# Recognizing a helical face of a HEAT repeat protein with a nanobody

A surface that mixes exposed hydrocarbon with polar and charged groups poses a chemical problem: a binder must cover the nonpolar parts while compensating the polar ones for the water they lose. The target here, a HEAT repeat domain-containing protein from Zetaproteobacteria, presented such a surface on its helices and adjoining loops.

Target sequence: MKRLPGALMTDDDSQSSHAGFLLTVLADKDEDACLRENAAVYLGHMDDPMILAALICLASDADQYDRLLERCGNAIAETWDRNRDFDIRPVIDQVTEPAREAIRGWLNSK

Starting nanobody: QVQLVESGGGLVQPGRSLRLSCAASGYISDSELMAWYRQAPGKQRELVASILGSRRTNYADSVKGRFTISRDNGKNTVYLQMNSLKPEDTAVYYCNVFESDYWGQGTQVTVSS

Structure prediction before any mutation:
Amino acid sequence: MKRLPGALMTDDDSQSSHAGFLLTVLADKDEDACLRENAAVYLGHMDDPMILAALICLASDADQYDRLLERCGNAIAETWDRNRDFDIRPVIDQVTEPAREAIRGWLNSK
Amino acid sequence: QVQLVESGGGLVQPGRSLRLSCAASGYISDSELMAWYRQAPGKQRELVASILGSRRTNYADSVKGRFTISRDNGKNTVYLQMNSLKPEDTAVYYCNVFESDYWGQGTQVTVSS
């Protein structure tokens, strides 16, 4: 791995610059499933209350297909696990079963 | 990690065009988010354009309508077509796969009279 020329640059602002675009992809019911699912994965790597709210909202939507709900659940759990700065229990109660199972799977992998 | 090499920069007058290329050393999935960034001296690196899949694109407000990102998955190459260049576009331009820690040397674009 070669990082020497770019090693001094942090990318936190660049990653947050992608957040709005990825949220638009995630929300688009007509978009390709692989792209929506990848957007959920990428969004789960970001620490932004608006991203978390959008993931919870989608994870609570019973009209979404199971694979996407699972990805949202994984993203929620991963976000929670980084900082432990919110109570995940009400979220587990609120979300759909596929998202709930994904969150519980994350919590039990310890 | 796939290595990415930028090329196509140069010195041009305002109003001219350049086409940047980003060549990958290996396979990049068409589901990967790829992007062009730029960094001017004394400034932080900023996002210029990104592409997810073959057609979902996003642009910084400062370049909308002038720059076009595209990709050719058969050649493992991402392009940035830069039209109507302005002095404020002067920067080193980098491409990357989202979340990669590897940054190449970039390619210098200088827009000056």

All structures and binding effects described here were model predictions, and experiments might show something different. Residues are numbered sequentially along each chain, without an antibody numbering scheme. Each variant was made from the best design so far, and its changes were carried forward only where stated.

## CDR1, CDR3 and the target's helices

The change E99P, in CDR3, gave a poorer predicted binder. The glutamate had rested against the target's His45 and hydrogen-bonded to it, whereas proline, whose side chain cannot form that bond, lay against Tyr42. The nanobody shifted, and its Ser31 lost a backbone hydrogen bond to the target's Asn38.

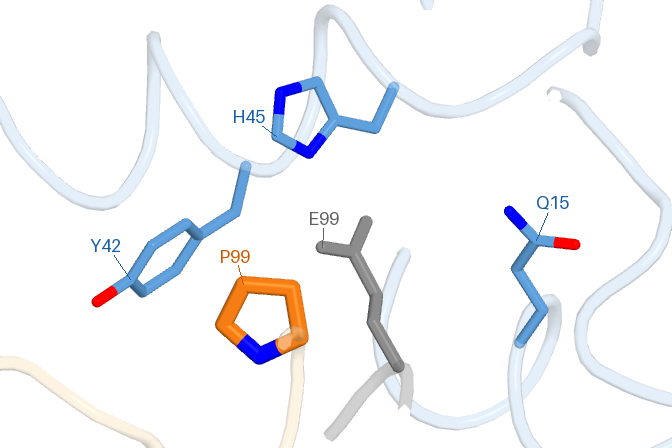
E99P beside target Gln15, Tyr42 and His45, with the old side chain gray, the new one orange and target residues blue. Throughout, dashed lines are the polar contacts of just the one model drawn; the description keeps to bonds found in a majority of the models.

Together, S31T in CDR1 and F98Y in CDR3 were computed to be neutral. Threonine kept the backbone bond to the target's Asn38, added another hydrogen bond to it and touched Leu35. Tyrosine covered the same target residues as phenylalanine: Gln15, His18, Tyr42 and Met46. The pose moved, and the extra contacts brought no evident benefit.

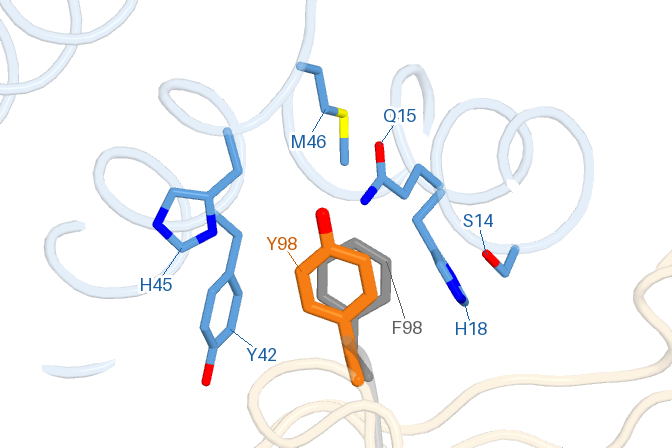
F98Y among target Gln15, His18, Tyr42 and Met46.

The predicted effect of combining E32L, L33V, N58V and E99T was strongly negative. No reliable pose emerged. The binder's Leu33 had reached target His18, Phe21, Leu22 and Tyr42, and its Glu99 had reached His45. Shorter side chains may have fallen short of these partners, although no single change could be blamed.

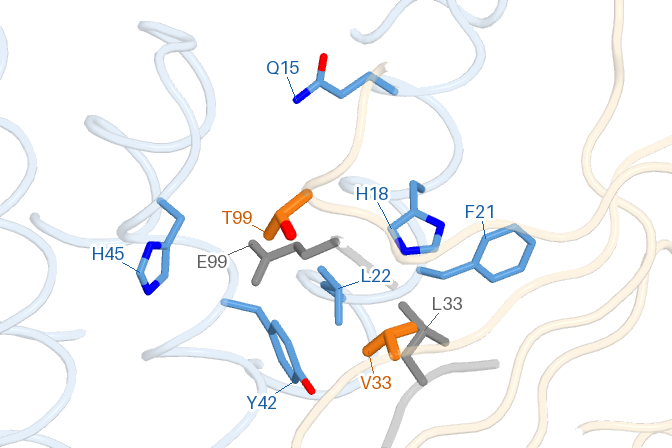
L33V and E99T with target His18, Phe21, Leu22, Tyr42 and His45.

## CDR2 and the surface around target Phe21

R56F alone, in CDR2, produced a far poorer predicted binder. Arginine had laid its side chain across the target's Phe21 and Val25 while forming salt bridges with Asp28 and Glu31. Phenylalanine offered nonpolar surface but no charge, a likely reason why the variant could not be placed with confidence.

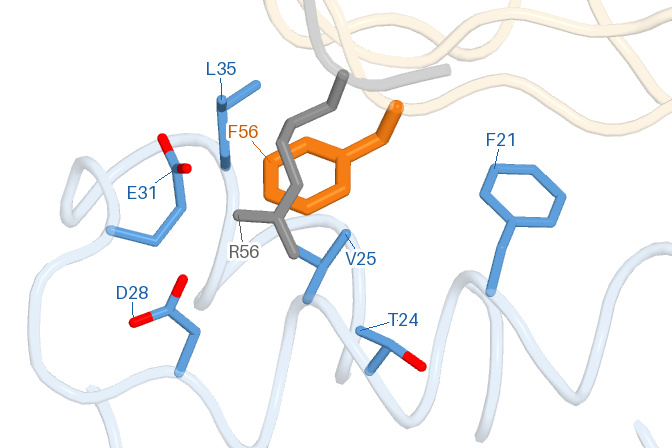
R56F near target Phe21, Val25, Asp28 and Glu31.

A variant carrying S50N, G53R, D101G and Y102R was computed to be highly unfavorable. The binder's Ser50, Gly53 and Asp101 had only grazed the target, and its Tyr102 had no lasting contact. The new pose was uncertain, and these sparse contacts did not explain the loss.

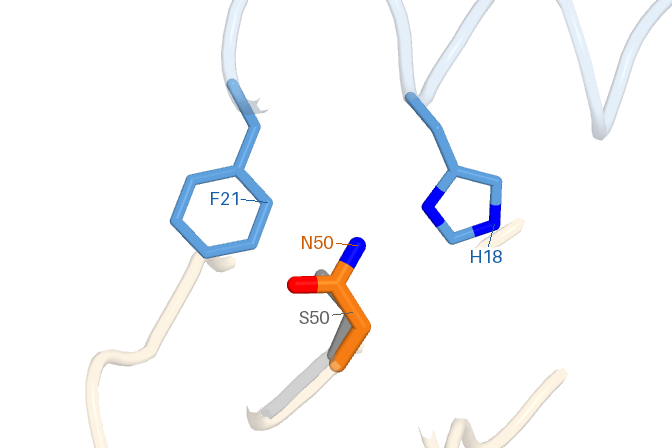
S50N, with the variant superimposed on the earlier pose, beside target His18 and Phe21.

T57S left predicted binding essentially unchanged. Both threonine and serine merely brushed the target's Phe21, suggesting that the methyl group removed from this CDR2 position had contributed little.

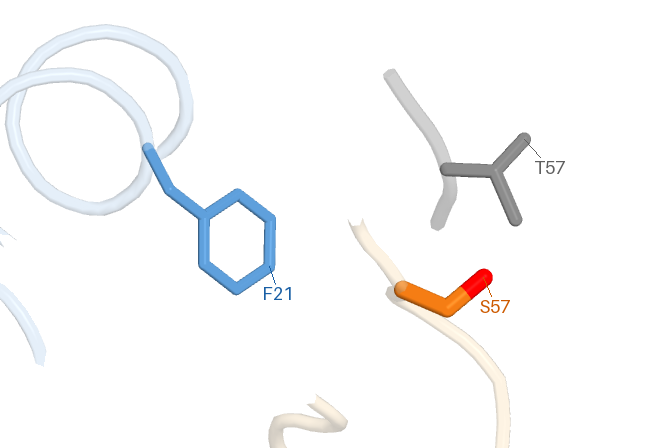
T57S next to target Phe21.

L52F, also in CDR2, gave a better predicted binder and was carried forward. Leucine had touched the target's Phe21, Val25 and Leu35; phenylalanine kept these and extended to Leu22, Asn38, Ala39 and Tyr42. The larger, flat ring probably filled this mostly nonpolar patch between helices more completely. Nearby, the binder's Ser50 gained a hydrogen bond to the target's His18.

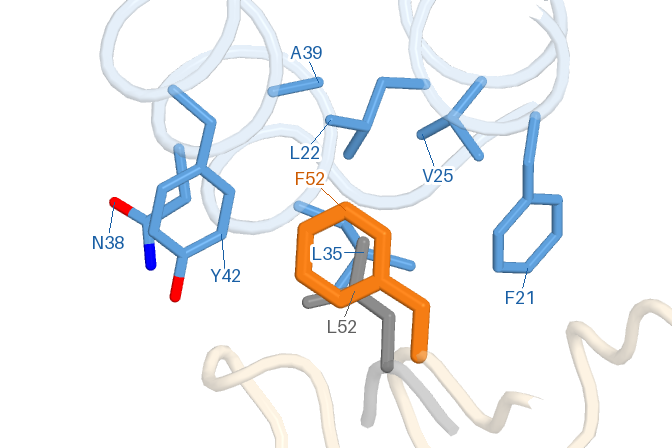
L52F among target Phe21, Leu22, Val25, Leu35, Asn38, Ala39 and Tyr42.

Pairing R56K with F98L had a neutral predicted effect. Lysine preserved the salt bridges to the target's Asp28 and Glu31, though not arginine's hydrogen bond to the Thr24 backbone. Leucine retained only target His18 and Tyr42 of phenylalanine's partners, a loss perhaps offset by new contacts from the binder's Leu33.

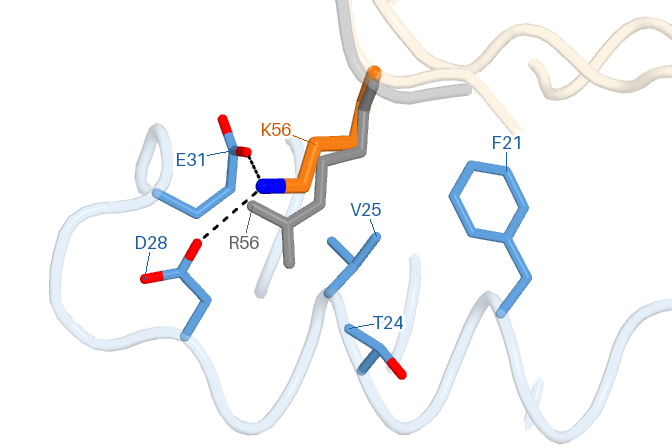
R56K with target Phe21, Thr24, Val25, Asp28 and Glu31.

## Target Asn38 and the rim of the interface

G53T, N58F, E99P and D101N were jointly computed to be favorable, and all entered the best design so far. In CDR2, Phe58 spread over the target's Ser17, His18 and Phe21, where asparagine had met only Phe21, while Thr53 remained marginal. In CDR3, Pro99 settled on the target's Asn38 in place of glutamate's contacts with Tyr42 and His45, and Asn101 had no stable partner.

The pose shifted as well. Broader aromatic packing was a plausible source of the gain, but it was not isolated. Proline, unfavorable by itself earlier, may have suited the new pose or simply been outweighed.

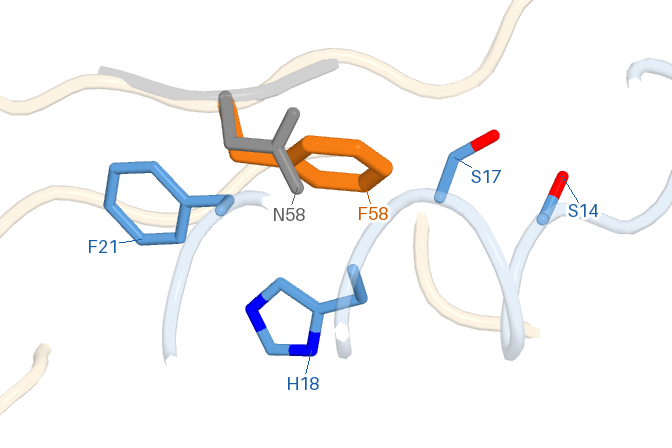
N58F, with the old binder superimposed on the new pose, beside target Ser14, Ser17, His18 and Phe21.

The predicted effect of E32D with N101V was positive, and both changes were kept. Valine gave CDR3 a nonpolar contact with the target's Leu4, in a loop that asparagine had not engaged. The binder's Asp32, like the glutamate before it, only skimmed the target's Asn38. The contacts pointed toward valine, although the two effects could not be separated.

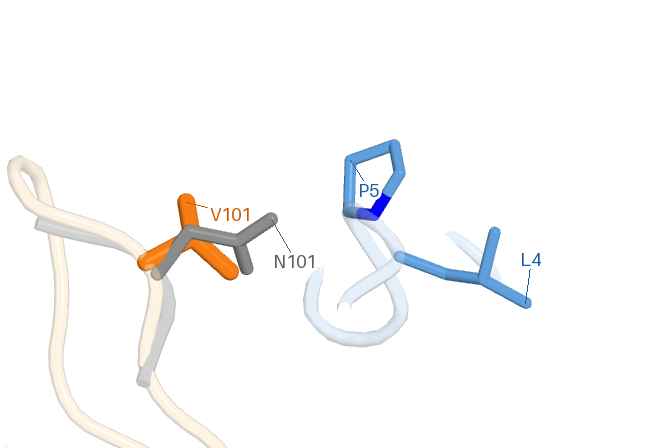
N101V, with the old binder superimposed on the new pose, near target Leu4 and Pro5.

D32I and Y102F together made a much poorer predicted binder. Neither new side chain held a steady contact, yet the binder's Ser31, Phe52 and Pro99 all lost their interactions with the target's Asn38. The harm therefore seemed indirect, possibly through altered loop shape.

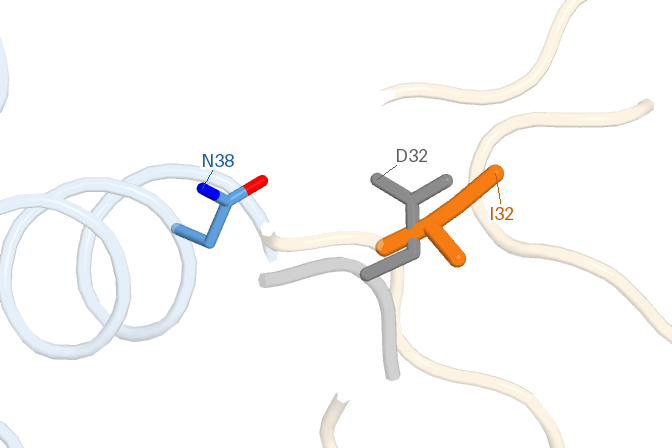
D32I beside target Asn38.

## Target Leu35 and the neighboring acidic loop

The combination of S31G, F52Y, R56K and Y102V was computed to be strongly unfavorable. It yielded no trustworthy pose. Tyrosine may have pushed a hydroxyl into the nonpolar patch around the target's Leu22, Val25 and Leu35, and glycine may have loosened CDR1, but neither change was tested alone.

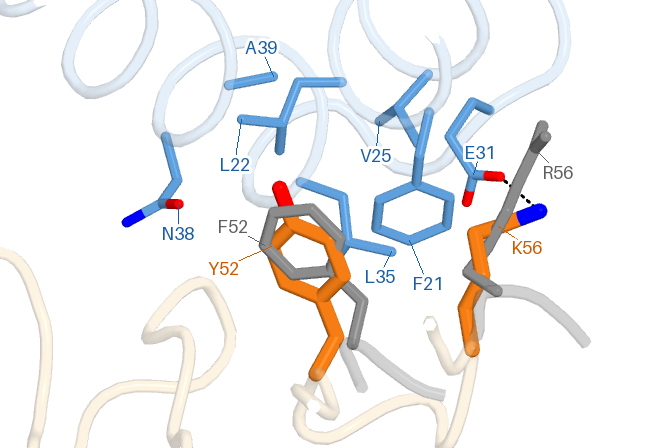
F52Y and R56K with target Phe21, Leu22, Val25, Glu31 and Leu35.

For F52L with R56A, the predicted effect was large and negative. Leucine reversed the earlier gain in ring surface, and alanine could not form arginine's salt bridges to the target's Asp28 and Glu31. Both losses probably mattered, though there was no dependable structure to inspect.

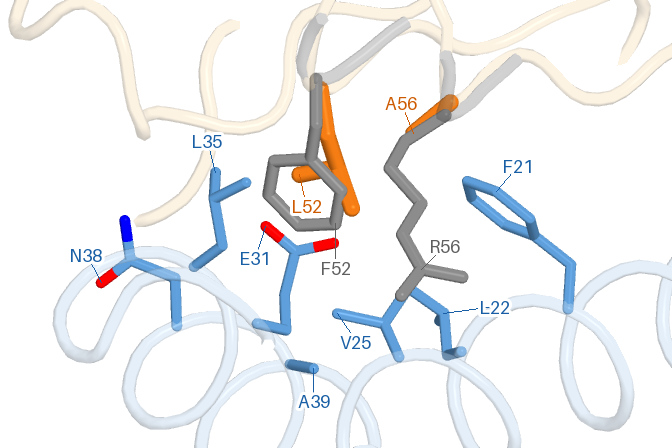
F52L and R56A with target Phe21, Val25, Glu31, Leu35 and Ala39.

S31D, R55S, R56K and F98A resulted in a far poorer predicted binder. The new aspartate sat close to the target's own Asp32, presumably repelling it. In the shifted pose, lysine held only the salt bridge to target Glu31, and alanine kept target Tyr42 while giving up phenylalanine's contacts with Val41 and His45. Any of these could have contributed.

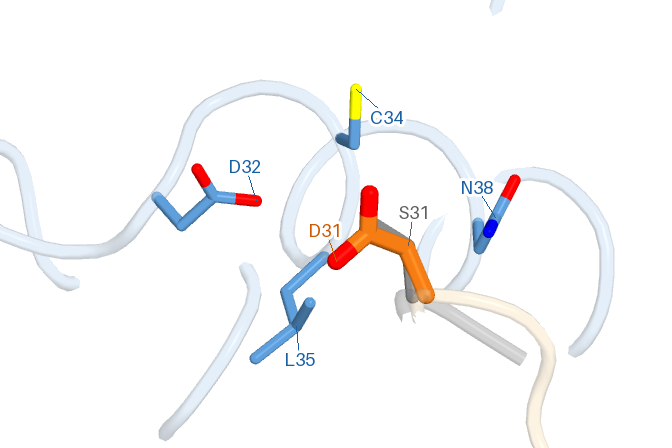
S31D near target Asp32, Cys34, Leu35 and Asn38.

Introducing S31A, R56D, T57I and F58Y was computed to be very unfavorable. Aspartate lost arginine's salt bridges and packing and brought a negative charge near the target's Glu31. Although the pose moved, alanine kept the backbone bond to target Asn38, isoleucine stayed peripheral and tyrosine kept phenylalanine's partners. Charge reversal was thus the likeliest cause.

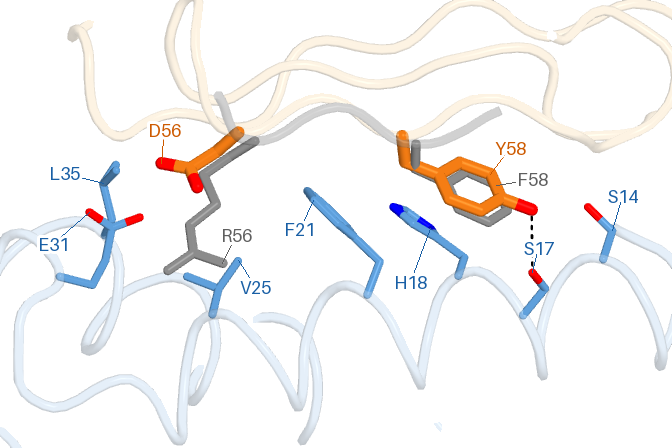
R56D and F58Y with target Ser17, His18, Phe21, Val25 and Glu31.

## Along the target helix from Leu35 to His45

L33Q with F98Y had a strongly negative predicted effect. Both original side chains had leaned on the target's Tyr42, and the variant had no convincing pose. Polar glutamine may have suited that ring less well than leucine. Tyrosine had been tolerated at binder position 98 before, but in a different pose, so it could not be cleared.

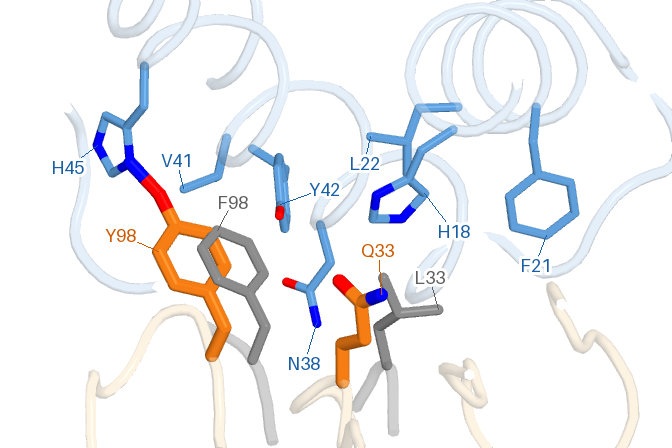
L33Q and F98Y with target His18, Phe21, Val41, Tyr42 and His45.

The single CDR2 change T53D gave a much poorer predicted binder. Aspartate actually made fuller contact with the target's Leu35 than threonine had, while the binder's Pro99 left the target's Asn38. Pressing a carboxylate against hydrocarbon strips away water without supplying a polar partner, which may explain the cost.

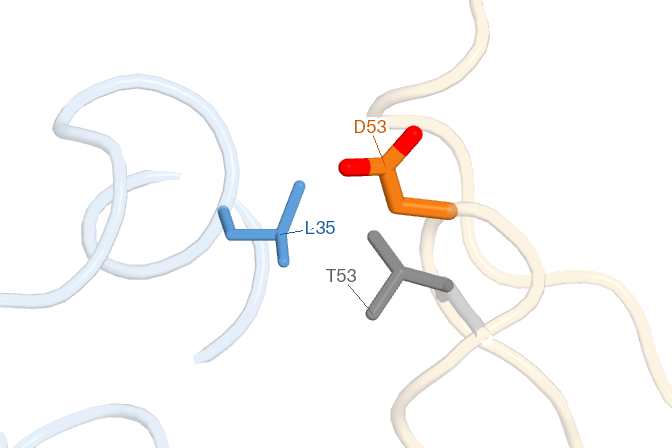
T53D beside target Leu35.

F98V was computed to be unfavorable. Phenylalanine had spanned the target's Val41, Tyr42 and His45, whereas valine reached only Tyr42. The pose shifted, moving the binder's Pro99 from target Asn38 to His45. The short, branched side chain apparently covered too little of this helix.

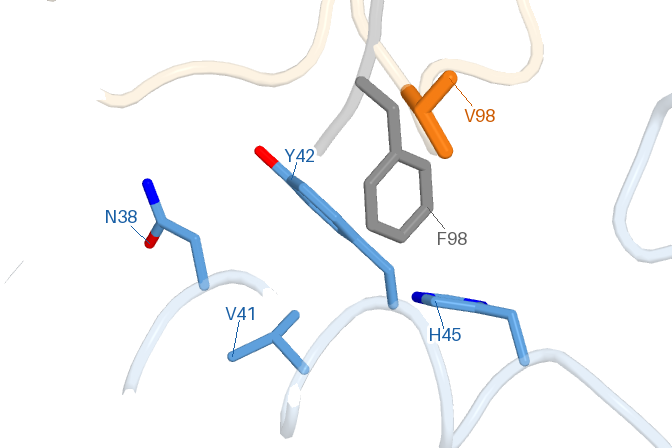
F98V with target Asn38, Val41, Tyr42 and His45.

## The interface as a whole

The best design overall carried E32D, L52F, G53T, N58F, E99P and D101V. It was a far better predicted binder than the starting nanobody, and its interface was modelled with confidence.

Final sequence: QVQLVESGGGLVQPGRSLRLSCAASGYISDSDLMAWYRQAPGKQRELVASIFTSRRTFYADSVKGRFTISRDNGKNTVYLQMNSLKPEDTAVYYCNVFPSVYWGQGTQVTVSS

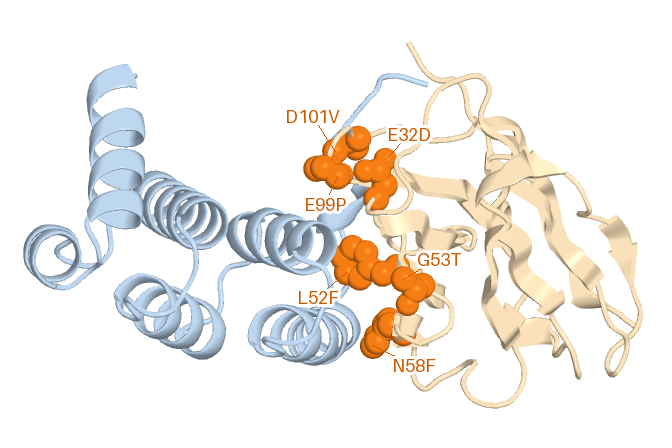
The final complex, with the target pale blue, the binder pale orange and the side chains that differ from the start as orange spheres.

The predictions favored aromatic cover for the target's helices and positive charge beside its acidic loop. The clearest evidence supported the binder's Phe52, on the patch formed by target Phe21, Leu22, Val25 and Leu35, and its Arg56, paired with target Asp28 and Glu31. Lysine served there in a variant that kept both salt bridges. Binder position 98 favored a large hydrophobic side chain over target Tyr42. The binder's Phe58 on target His18 and Phe21, Pro99 on target Asn38 and Val101 on target Leu4 were supported only in combination with other changes. Its Leu33 packing and the Ser31 backbone bond to target Asn38 persisted in the best design.

The predictions argued against removing the positive charge at binder position 56, shrinking position 52, or cutting position 98 down to valine. They also disfavored aspartate at position 53, against target Leu35, and probably at positions 31 and 56, where it faced the target's own carboxylates.